The binder, a nanobody, covered a β-strand and the nearby loops on the surface of a bacterial serine endoprotease. All structures and outcomes described here were computational predictions, plausible but never measured or verified by experiment.

Target sequence: MSDGQLKDGGKGIKIDEVVKGSPAAQAGLQKDDVIIGVNRDRVNSIAEMRKVLAAKPAIIALQIVRGNESIYLLMR

Starting nanobody: QVQLQESGGGLVQAGGSLRLSCAASGQTSRLGAMGWFRQAPGKEREFVALIFLREGITYYADSVQGRFTISRDNAETTVYLQMNSLKPEDTAVYYCAANEKDSWSTRTRQDYWGQGTQVTVSS

Structure prediction before any mutation:
Amino acid sequence: MSDGQLKDGGKGIKIDEVVKGSPAAQAGLQKDDVIIGVNRDRVNSIAEMRKVLAAKPAIIALQIVRGNESIYLLMR
Amino acid sequence: QVQLQESGGGLVQAGGSLRLSCAASGQTSRLGAMGWFRQAPGKEREFVALIFLREGITYYADSVQGRFTISRDNAETTVYLQMNSLKPEDTAVYYCAANEKDSWSTRTRQDYWGQGTQVTVSS
Repeated sequence: MSDGQLKDGGKGIKIDEVVKGSPAAQAGLQKDDVIIGVNRDRVNSIAEMRKVLAAKPAIIALQIVRGNESIYLLMR
Repeated sequence: QVQLQESGGGLVQAGGSLRLSCAASGQTSRLGAMGWFRQAPGKEREFVALIFLREGITYYADSVQGRFTISRDNAETTVYLQMNSLKPEDTAVYYCAANEKDSWSTRTRQDYWGQGTQVTVSS
């Protein structure tokens, strides 16, 4: 993952690659998805996402933008 | 294989409350998420609320945040939408929807849909 921007000006975390067989692939993440929320927090960068994940939540709920739609996903 | 049946719609004065129910039947053990959309006349269908059934995690559209609460019963076969502080702009047909996956799209069709229940909020 890397820091990125939505093409329409918003900030988020762009998915550069999804490793086959990884938890991200199993959850349904795809290349070029942009993560904008983690566990009800808006995230603008990898640093902000790491802060949320530092609490080691048992379940990770993602809000992502894929093209012109929003998708909510769970990761365990 | 899954059927959704909404109930609880009706006419209510502004500031009032209604509780919608969505009963799921059939192969419901495979469901991961349920939620609600609504459609007012002449407008596009819009996302209202969702709940991830096993986790109990909920999300709401900004327009209803703080006024509506989505919940489920202990048997996980019925989902409720408690609508408080209703406004005339909440007038719409409310649709229950469900997915087998632990995912929810605000624009893409969900796996299963109910027939809709009318909510009318008078001023």

Residues are numbered sequentially along each chain, not by an antibody scheme. At the start, the binder's CDR3 ran alongside the target strand, with Asp102, Trp104 and Thr106 making backbone hydrogen bonds to target Leu74, Tyr72 and Ser70, respectively. From CDR2, Leu50, Phe52 and Tyr59 gathered around target Tyr72, while Glu55 formed a salt bridge with target Arg76.

## Variant 1

With Ala33→Val, Lys101→Arg and Ser103→Ile, the modelled complex seemed much more tightly bound. In CDR3, Ser103 had only grazed the strand, whereas the larger, nonpolar isoleucine lay against target Gly28, Ile71 and Leu73. Arg101 hydrogen-bonded to the backbone of target Gln26, where lysine had held no lasting contact, and the binder's Phe52 now reached target Leu73. Position 33 in CDR1 made no stable contact either way. The CDR3 mutations offered the likeliest explanation, though neither was tested alone. This became the parent sequence.

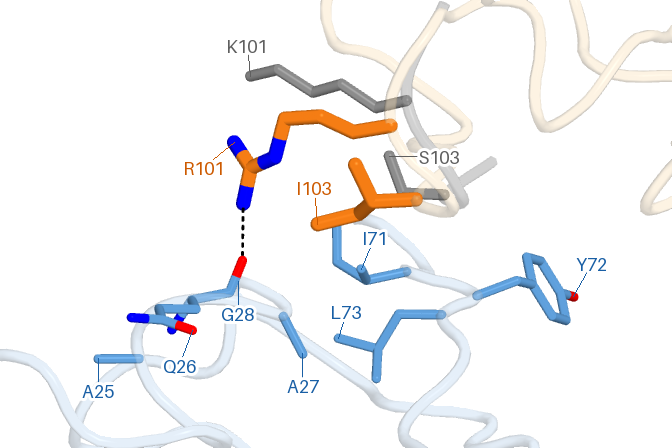
Ser103→Ile and Lys101→Arg near target Gln26, Gly28, Ile71 and Leu73, with old side chains gray, new ones orange and target residues blue. In every panel, a dashed line is a polar contact in that particular model; the description keeps to bonds found in a majority of the models.

## Variant 2

Ile103→Gln with Thr108→Ala amounted to a downgrade in predicted binding. Glutamine still touched target Ile71 and Leu73 but left Gly28, and its polar amide probably suited that greasy patch less well. Ala108, lacking a hydroxyl, bonded to target Glu69 only through its backbone. The binder's Arg101 also lost its hydrogen bond.

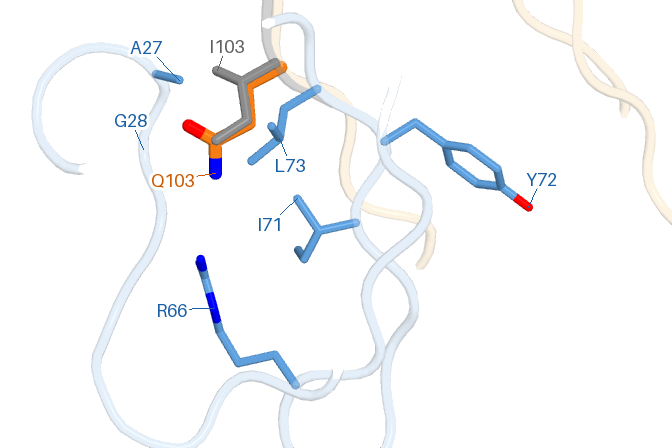
Ile103→Gln beside target Gly28, Ile71 and Leu73.

## Variant 3

The predicted affinity of the Glu55→Met, Trp104→Val variant decreased sharply. Uncharged methionine stayed against target Ile59 but gave up Leu74 and the salt bridge to Arg76. Valine kept the backbone bond to target Tyr72 without replacing tryptophan's broad contact with that residue. Either loss could have mattered, and new contacts with target Ala61 did not compensate.

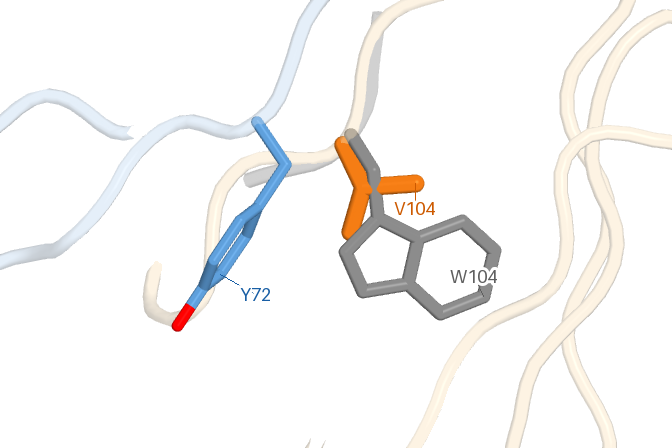
Trp104→Val beside target Tyr72.

## Variant 4

A first look at Phe52→Ile, Trp104→Phe and Thr106→Asp suggested serious harm to predicted binding. The model could not place this nanobody reliably, so its contacts were unknown. The mutations removed one aromatic ring and shrank another beside target Tyr72, and replaced the threonine that had bonded to the backbone of target Ser70.

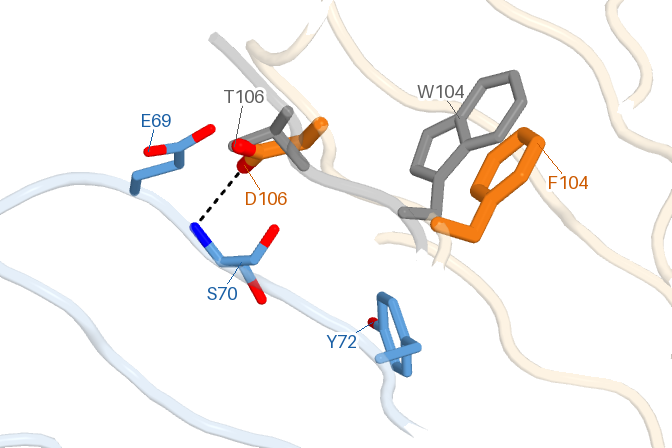
Thr106→Asp and Trp104→Phe with target Glu69, Ser70 and Tyr72.

## Variant 5

With Phe52→Ile, Asp102→Val and Arg107→Gly, the complex was predicted to be far more loosely bound. No dependable binding position emerged. In the parent sequence, Phe52 had spanned target Tyr72, Leu73 and Leu74, Asp102 had paired with Leu74, and Arg107 had rested on target Asn68 and Glu69. Glycine may also have made CDR3 floppier.

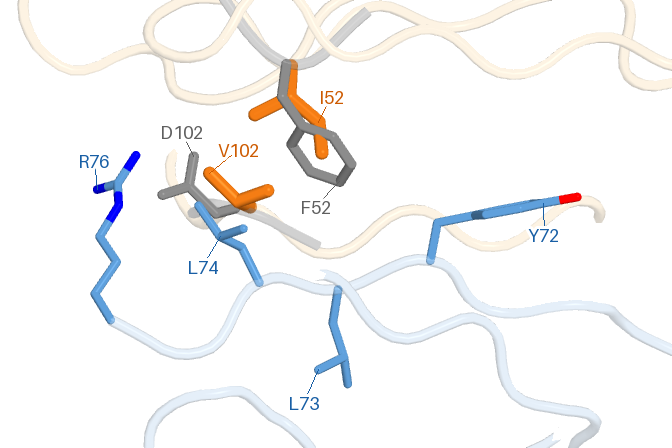
Asp102→Val and Phe52→Ile with target Tyr72, Leu73, Leu74 and Arg76.

## Variant 6

Phe52→Ser with Thr58→Ser was a major downgrade to modelled binding, and left the nanobody's placement uncertain. Thr58 had bonded to target Arg40 through its backbone, which serine could in principle also do. Suspicion therefore fell mainly on position 52, where a small polar side chain replaced a large hydrophobic ring.

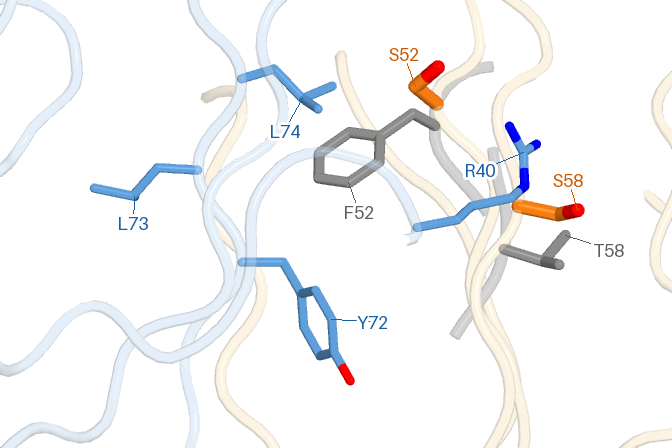
Phe52→Ser and Thr58→Ser with target Arg40, Tyr72, Leu73 and Leu74.

## Variant 7

Predicted affinity decreased for the variant carrying Ile57→Tyr, Asp102→Leu and Ile103→Val. In CDR2, Ile57 had only brushed the target, while tyrosine spread over target Asn39, Arg40, Ile59 and Ala61. Leu102 preserved the pairing with target Leu74. The shorter Val103, however, touched only target Leu73, losing Gly28 and Ile71. That retreat, or the missing charge at 102, may have outweighed the broader CDR2 contact.

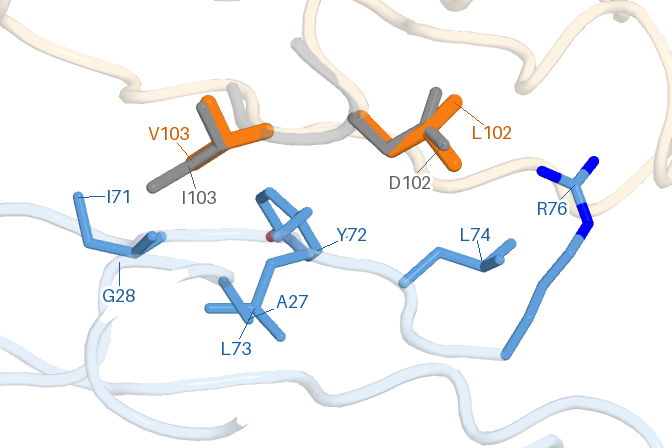
Ile103→Val and Asp102→Leu with target Gly28, Ile71, Leu73 and Leu74.

## Variant 8

Phe52→Leu, Asp102→Glu and Ile103→Leu appeared to hurt predicted binding badly. The model gave no trustworthy arrangement to inspect. Each mutation preserved charge or hydrophobicity, but together they reshaped side chains that had met target Leu73 and Leu74, suggesting that shape mattered here too.

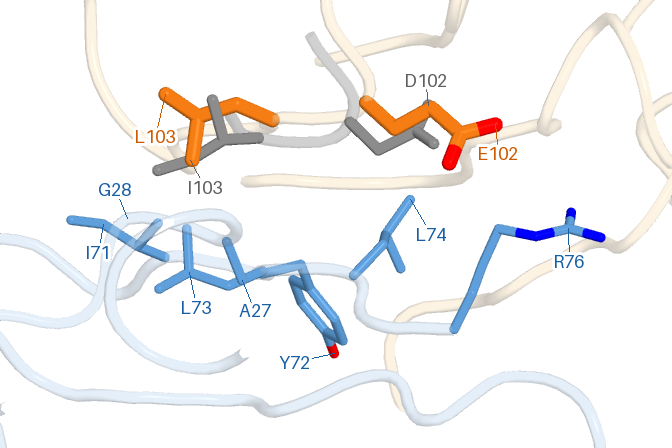
Ile103→Leu and Asp102→Glu with target Ile71, Leu73, Leu74 and Arg76.

## Variant 9

With Phe52→Leu, Glu55→Gly and Ser105→Pro, the computed complex seemed much looser, and its geometry was unresolved. Besides losing the ring at 52, the binder lost the acid that had paired with target Arg76 and the hydroxyl that had bonded to target Glu69. Proline could also have distorted the stretch of CDR3 that followed the strand.

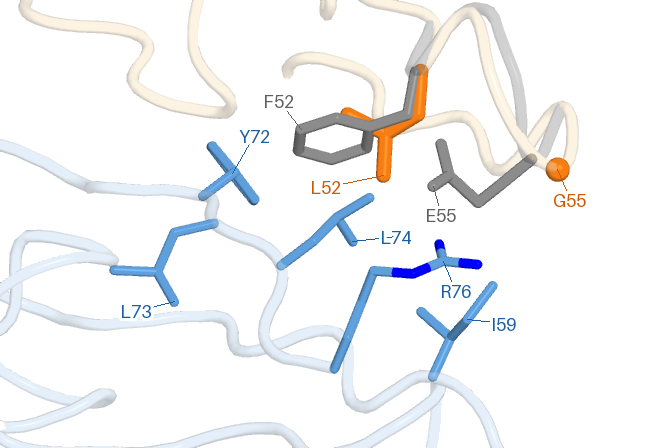
Phe52→Leu and Glu55→Gly with target Ile59, Tyr72, Leu74 and Arg76, the variant overlaid on the parent sequence's pose.

## Variant 10

Leu50→His, Asp102→His and Ser105→Thr together made a steep downgrade in expected binding. His50 touched target Tyr72 as leucine had. His102 stayed against target Leu74 but lost the backbone hydrogen bond, probably weakening the strand pairing. Thr105 leaned on target Ile71 instead of bonding to Glu69, and the binder's Ile103 slipped off target Gly28.

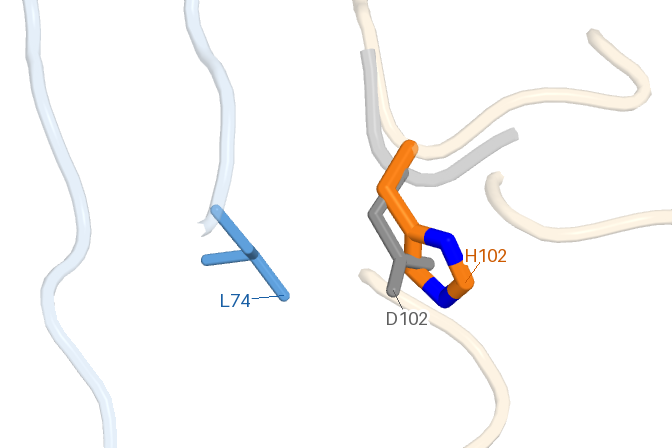
Asp102→His beside target Leu74.

## Variant 11

The Phe52→His, Ser105→Ile variant's predicted affinity fell a long way, with no convincing bound position. Histidine was still a flat ring, but a smaller and more polar one than the phenylalanine that had covered target Tyr72, Leu73 and Leu74. Isoleucine had no hydroxyl to offer target Glu69.

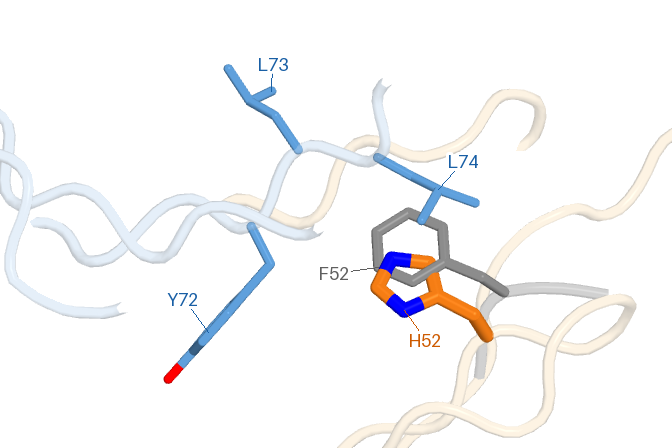
Phe52→His beside target Tyr72, Leu73 and Leu74.

## Variant 12

Phe52→Ile, Thr106→Asp and Arg107→Asn looked very damaging to predicted binding. The model again failed to settle on a placement. Adding an acid and removing a base near target Glu69 may have been electrostatically unfavorable, but the loss of Phe52 was common to every variant that had failed this way.

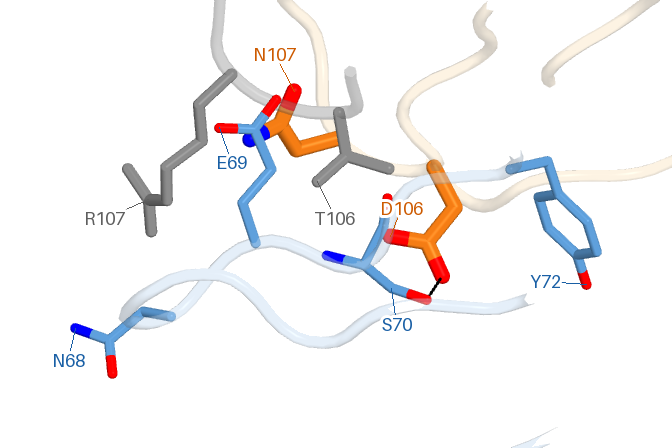
Thr106→Asp and Arg107→Asn with target Asn68, Glu69, Ser70 and Tyr72.

## Variant 13

With Thr108→Gly and Asp111→Met, the modelled complex seemed more tightly bound. Neither new CDR3 residue held a lasting target contact, and Thr108's hydrogen bond to target Glu69 disappeared. Instead, the binder's Arg109 formed a salt bridge with Glu69, and its Thr106 gained contact with target Tyr72. Glycine may have let the loop resettle, or removing Asp111's charge may have freed Arg109. This became the new parent sequence.

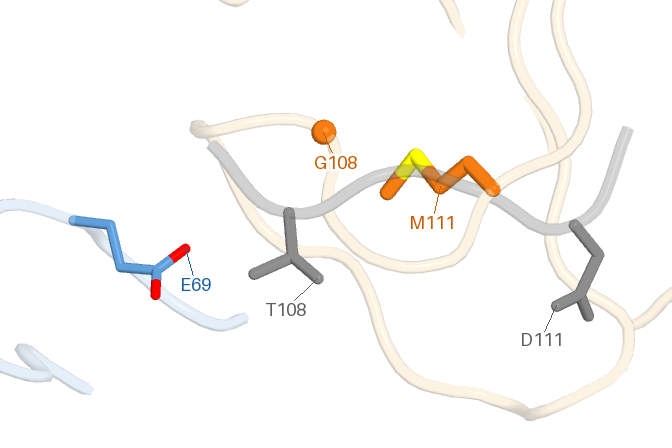
Thr108→Gly and Asp111→Met with target Glu69.

## Variant 14

Arg101→Trp with Asp102→Tyr was a large downgrade to predicted binding. Tryptophan lost arginine's bond to the backbone of target Gln26 and found no stable substitute. In this parent sequence, Asp102 also formed a salt bridge with target Arg76. Tyrosine kept the Leu74 pairing and both touched and hydrogen-bonded to Arg76, but could not complement its charge.

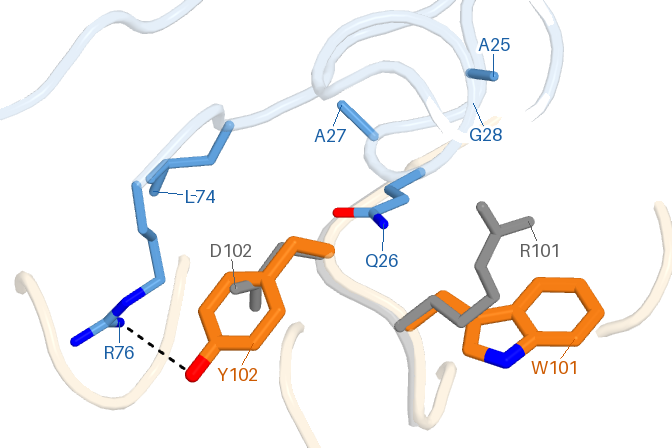
Asp102→Tyr and Arg101→Trp with target Gln26, Leu74 and Arg76.

## Variant 15

Modelled affinity decreased with Tyr59→Arg, Ser105→Gln and Thr106→Val. Arg59 kept tyrosine's contact with target Tyr72 and bonded to the backbone of target Asn39, but brought a positive charge close to target Arg40, to which the binder's Thr58 no longer bonded. Gln105 traded the bond to target Glu69 for contact with Ile71. Val106, similar to threonine in shape but lacking its hydroxyl, lost its hydrogen bonds to target Ser70 and shifted to Glu69.

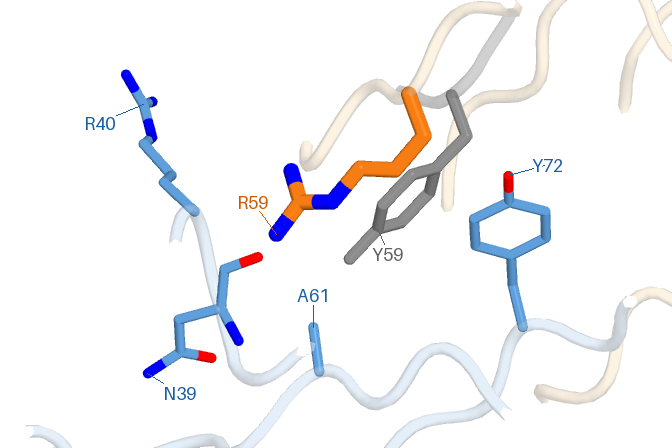
Tyr59→Arg with target Asn39, Arg40, Ala61 and Tyr72.

## Variant 16

Asp102→Ala and Trp104→Phe seemed to hurt computed binding severely. Both positions kept their backbone bonds, but alanine lost the salt bridge to target Arg76, and phenylalanine did not rest on target Tyr72 as tryptophan had. The binder's Thr106 also lost its backbone pairing with target Ser70. Backbone bonds at 102 and 104 were apparently not enough without suitable side chains.

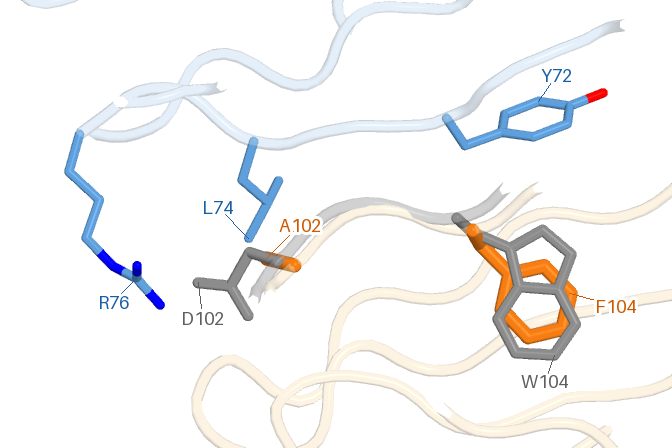
Asp102→Ala and Trp104→Phe with target Tyr72, Leu74 and Arg76.

## Variant 17

With Tyr59→Phe, Ile103→Leu and Ser105→Asp, the predicted complex seemed more loosely bound. Phe59 kept target Tyr72 and added Ala61, while Leu103 touched the same target residues as isoleucine. The most evident cost was at 105, where aspartate replaced a hydrogen bond to target Glu69 with a nearby like charge.

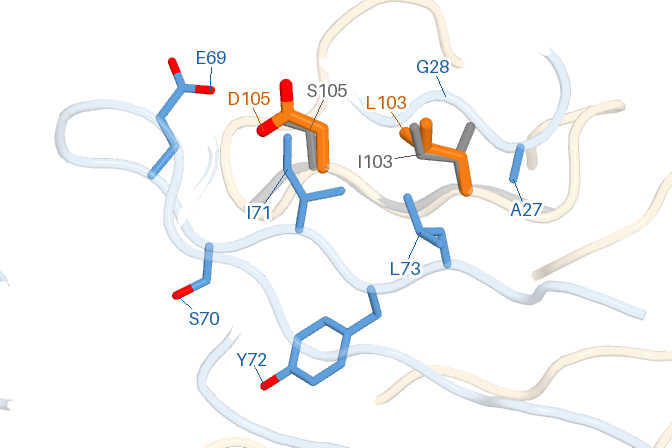
Ile103→Leu and Ser105→Asp with target Gly28, Glu69, Ile71 and Leu73.

## Variant 18

Arg54→Leu with Tyr59→Phe came out as a downgrade in predicted binding. Leucine removed a positive CDR2 charge from beside target Arg76, which it scarcely touched, and Phe59 again added target Ala61. Apart from the binder's Ile103 losing target Gly28, the contacts did little to explain the result.

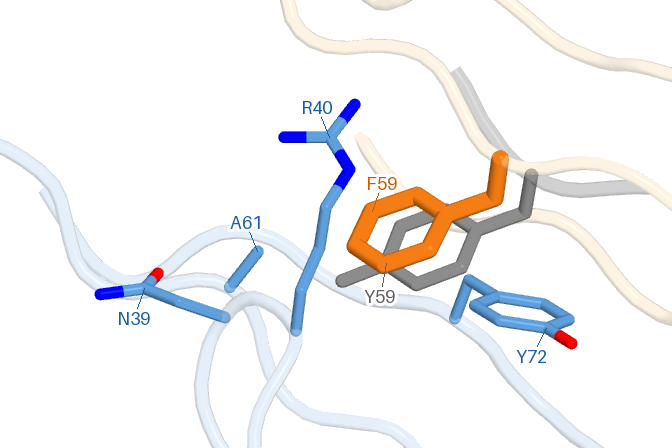
Tyr59→Phe with target Asn39, Arg40, Ala61 and Tyr72.

## Variant 19

The Arg54→Tyr, Asp102→Tyr variant's expected affinity decreased. Tyr54 removed the like charge near target Arg76 but made no lasting contact of its own. Tyr102 kept the pairing with target Leu74 and lay against Arg76 without the salt bridge, a plausible source of the loss.

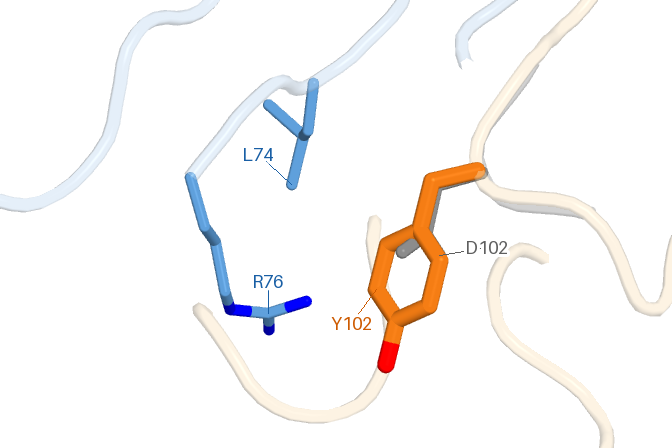
Asp102→Tyr beside target Leu74 and Arg76.

## The resulting design

Variant 13 was the best overall, with a confidently modelled interface and far better predicted binding than the start. It carried Ala33→Val, Lys101→Arg, Ser103→Ile, Thr108→Gly and Asp111→Met.

Final nanobody: QVQLQESGGGLVQAGGSLRLSCAASGQTSRLGVMGWFRQAPGKEREFVALIFLREGITYYADSVQGRFTISRDNAETTVYLQMNSLKPEDTAVYYCAANERDIWSTRGRQMYWGQGTQVTVSS

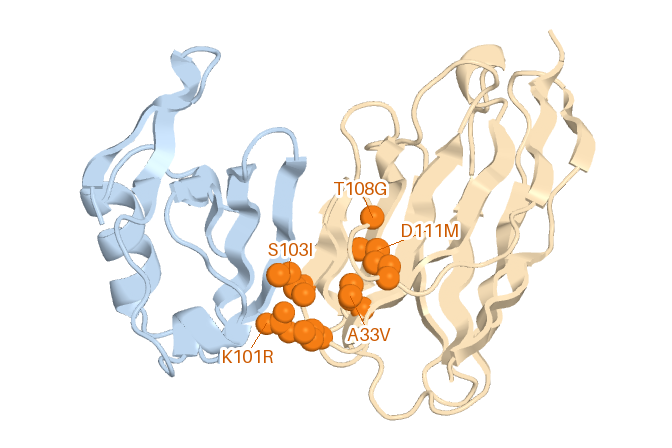
The whole final complex, with the target pale blue, the binder pale orange and the side chains that differ from the start as orange spheres.

## What the target wanted

The predictions favored a CDR3 that paired with the target strand through binder positions 102, 104 and 106, with the large aromatics Phe52 and Trp104 against target Tyr72, backed by Leu50 and Tyr59. Position 103 suited a hydrophobic side chain long enough to span target Gly28, Ile71 and Leu73, next to an arginine at 101 that reached the backbone of target Gln26.

Around this core, the model preferred complementary polar groups: the acids Glu55 and Asp102 for target Arg76, Ser105 and Arg109 for target Glu69, and the hydroxyl of Thr106 for target Ser70. Glycine at 108 and methionine at 111 were favored as a pair, apparently indirectly.

Because mutations always came in groups, these assignments remained inferences. The clearest thing to avoid was replacing Phe52, since every such variant lost a reliable placement. The predictions also argued against shrinking Trp104, removing the acids facing target Arg76, or adding like charges beside target Glu69 or Arg40.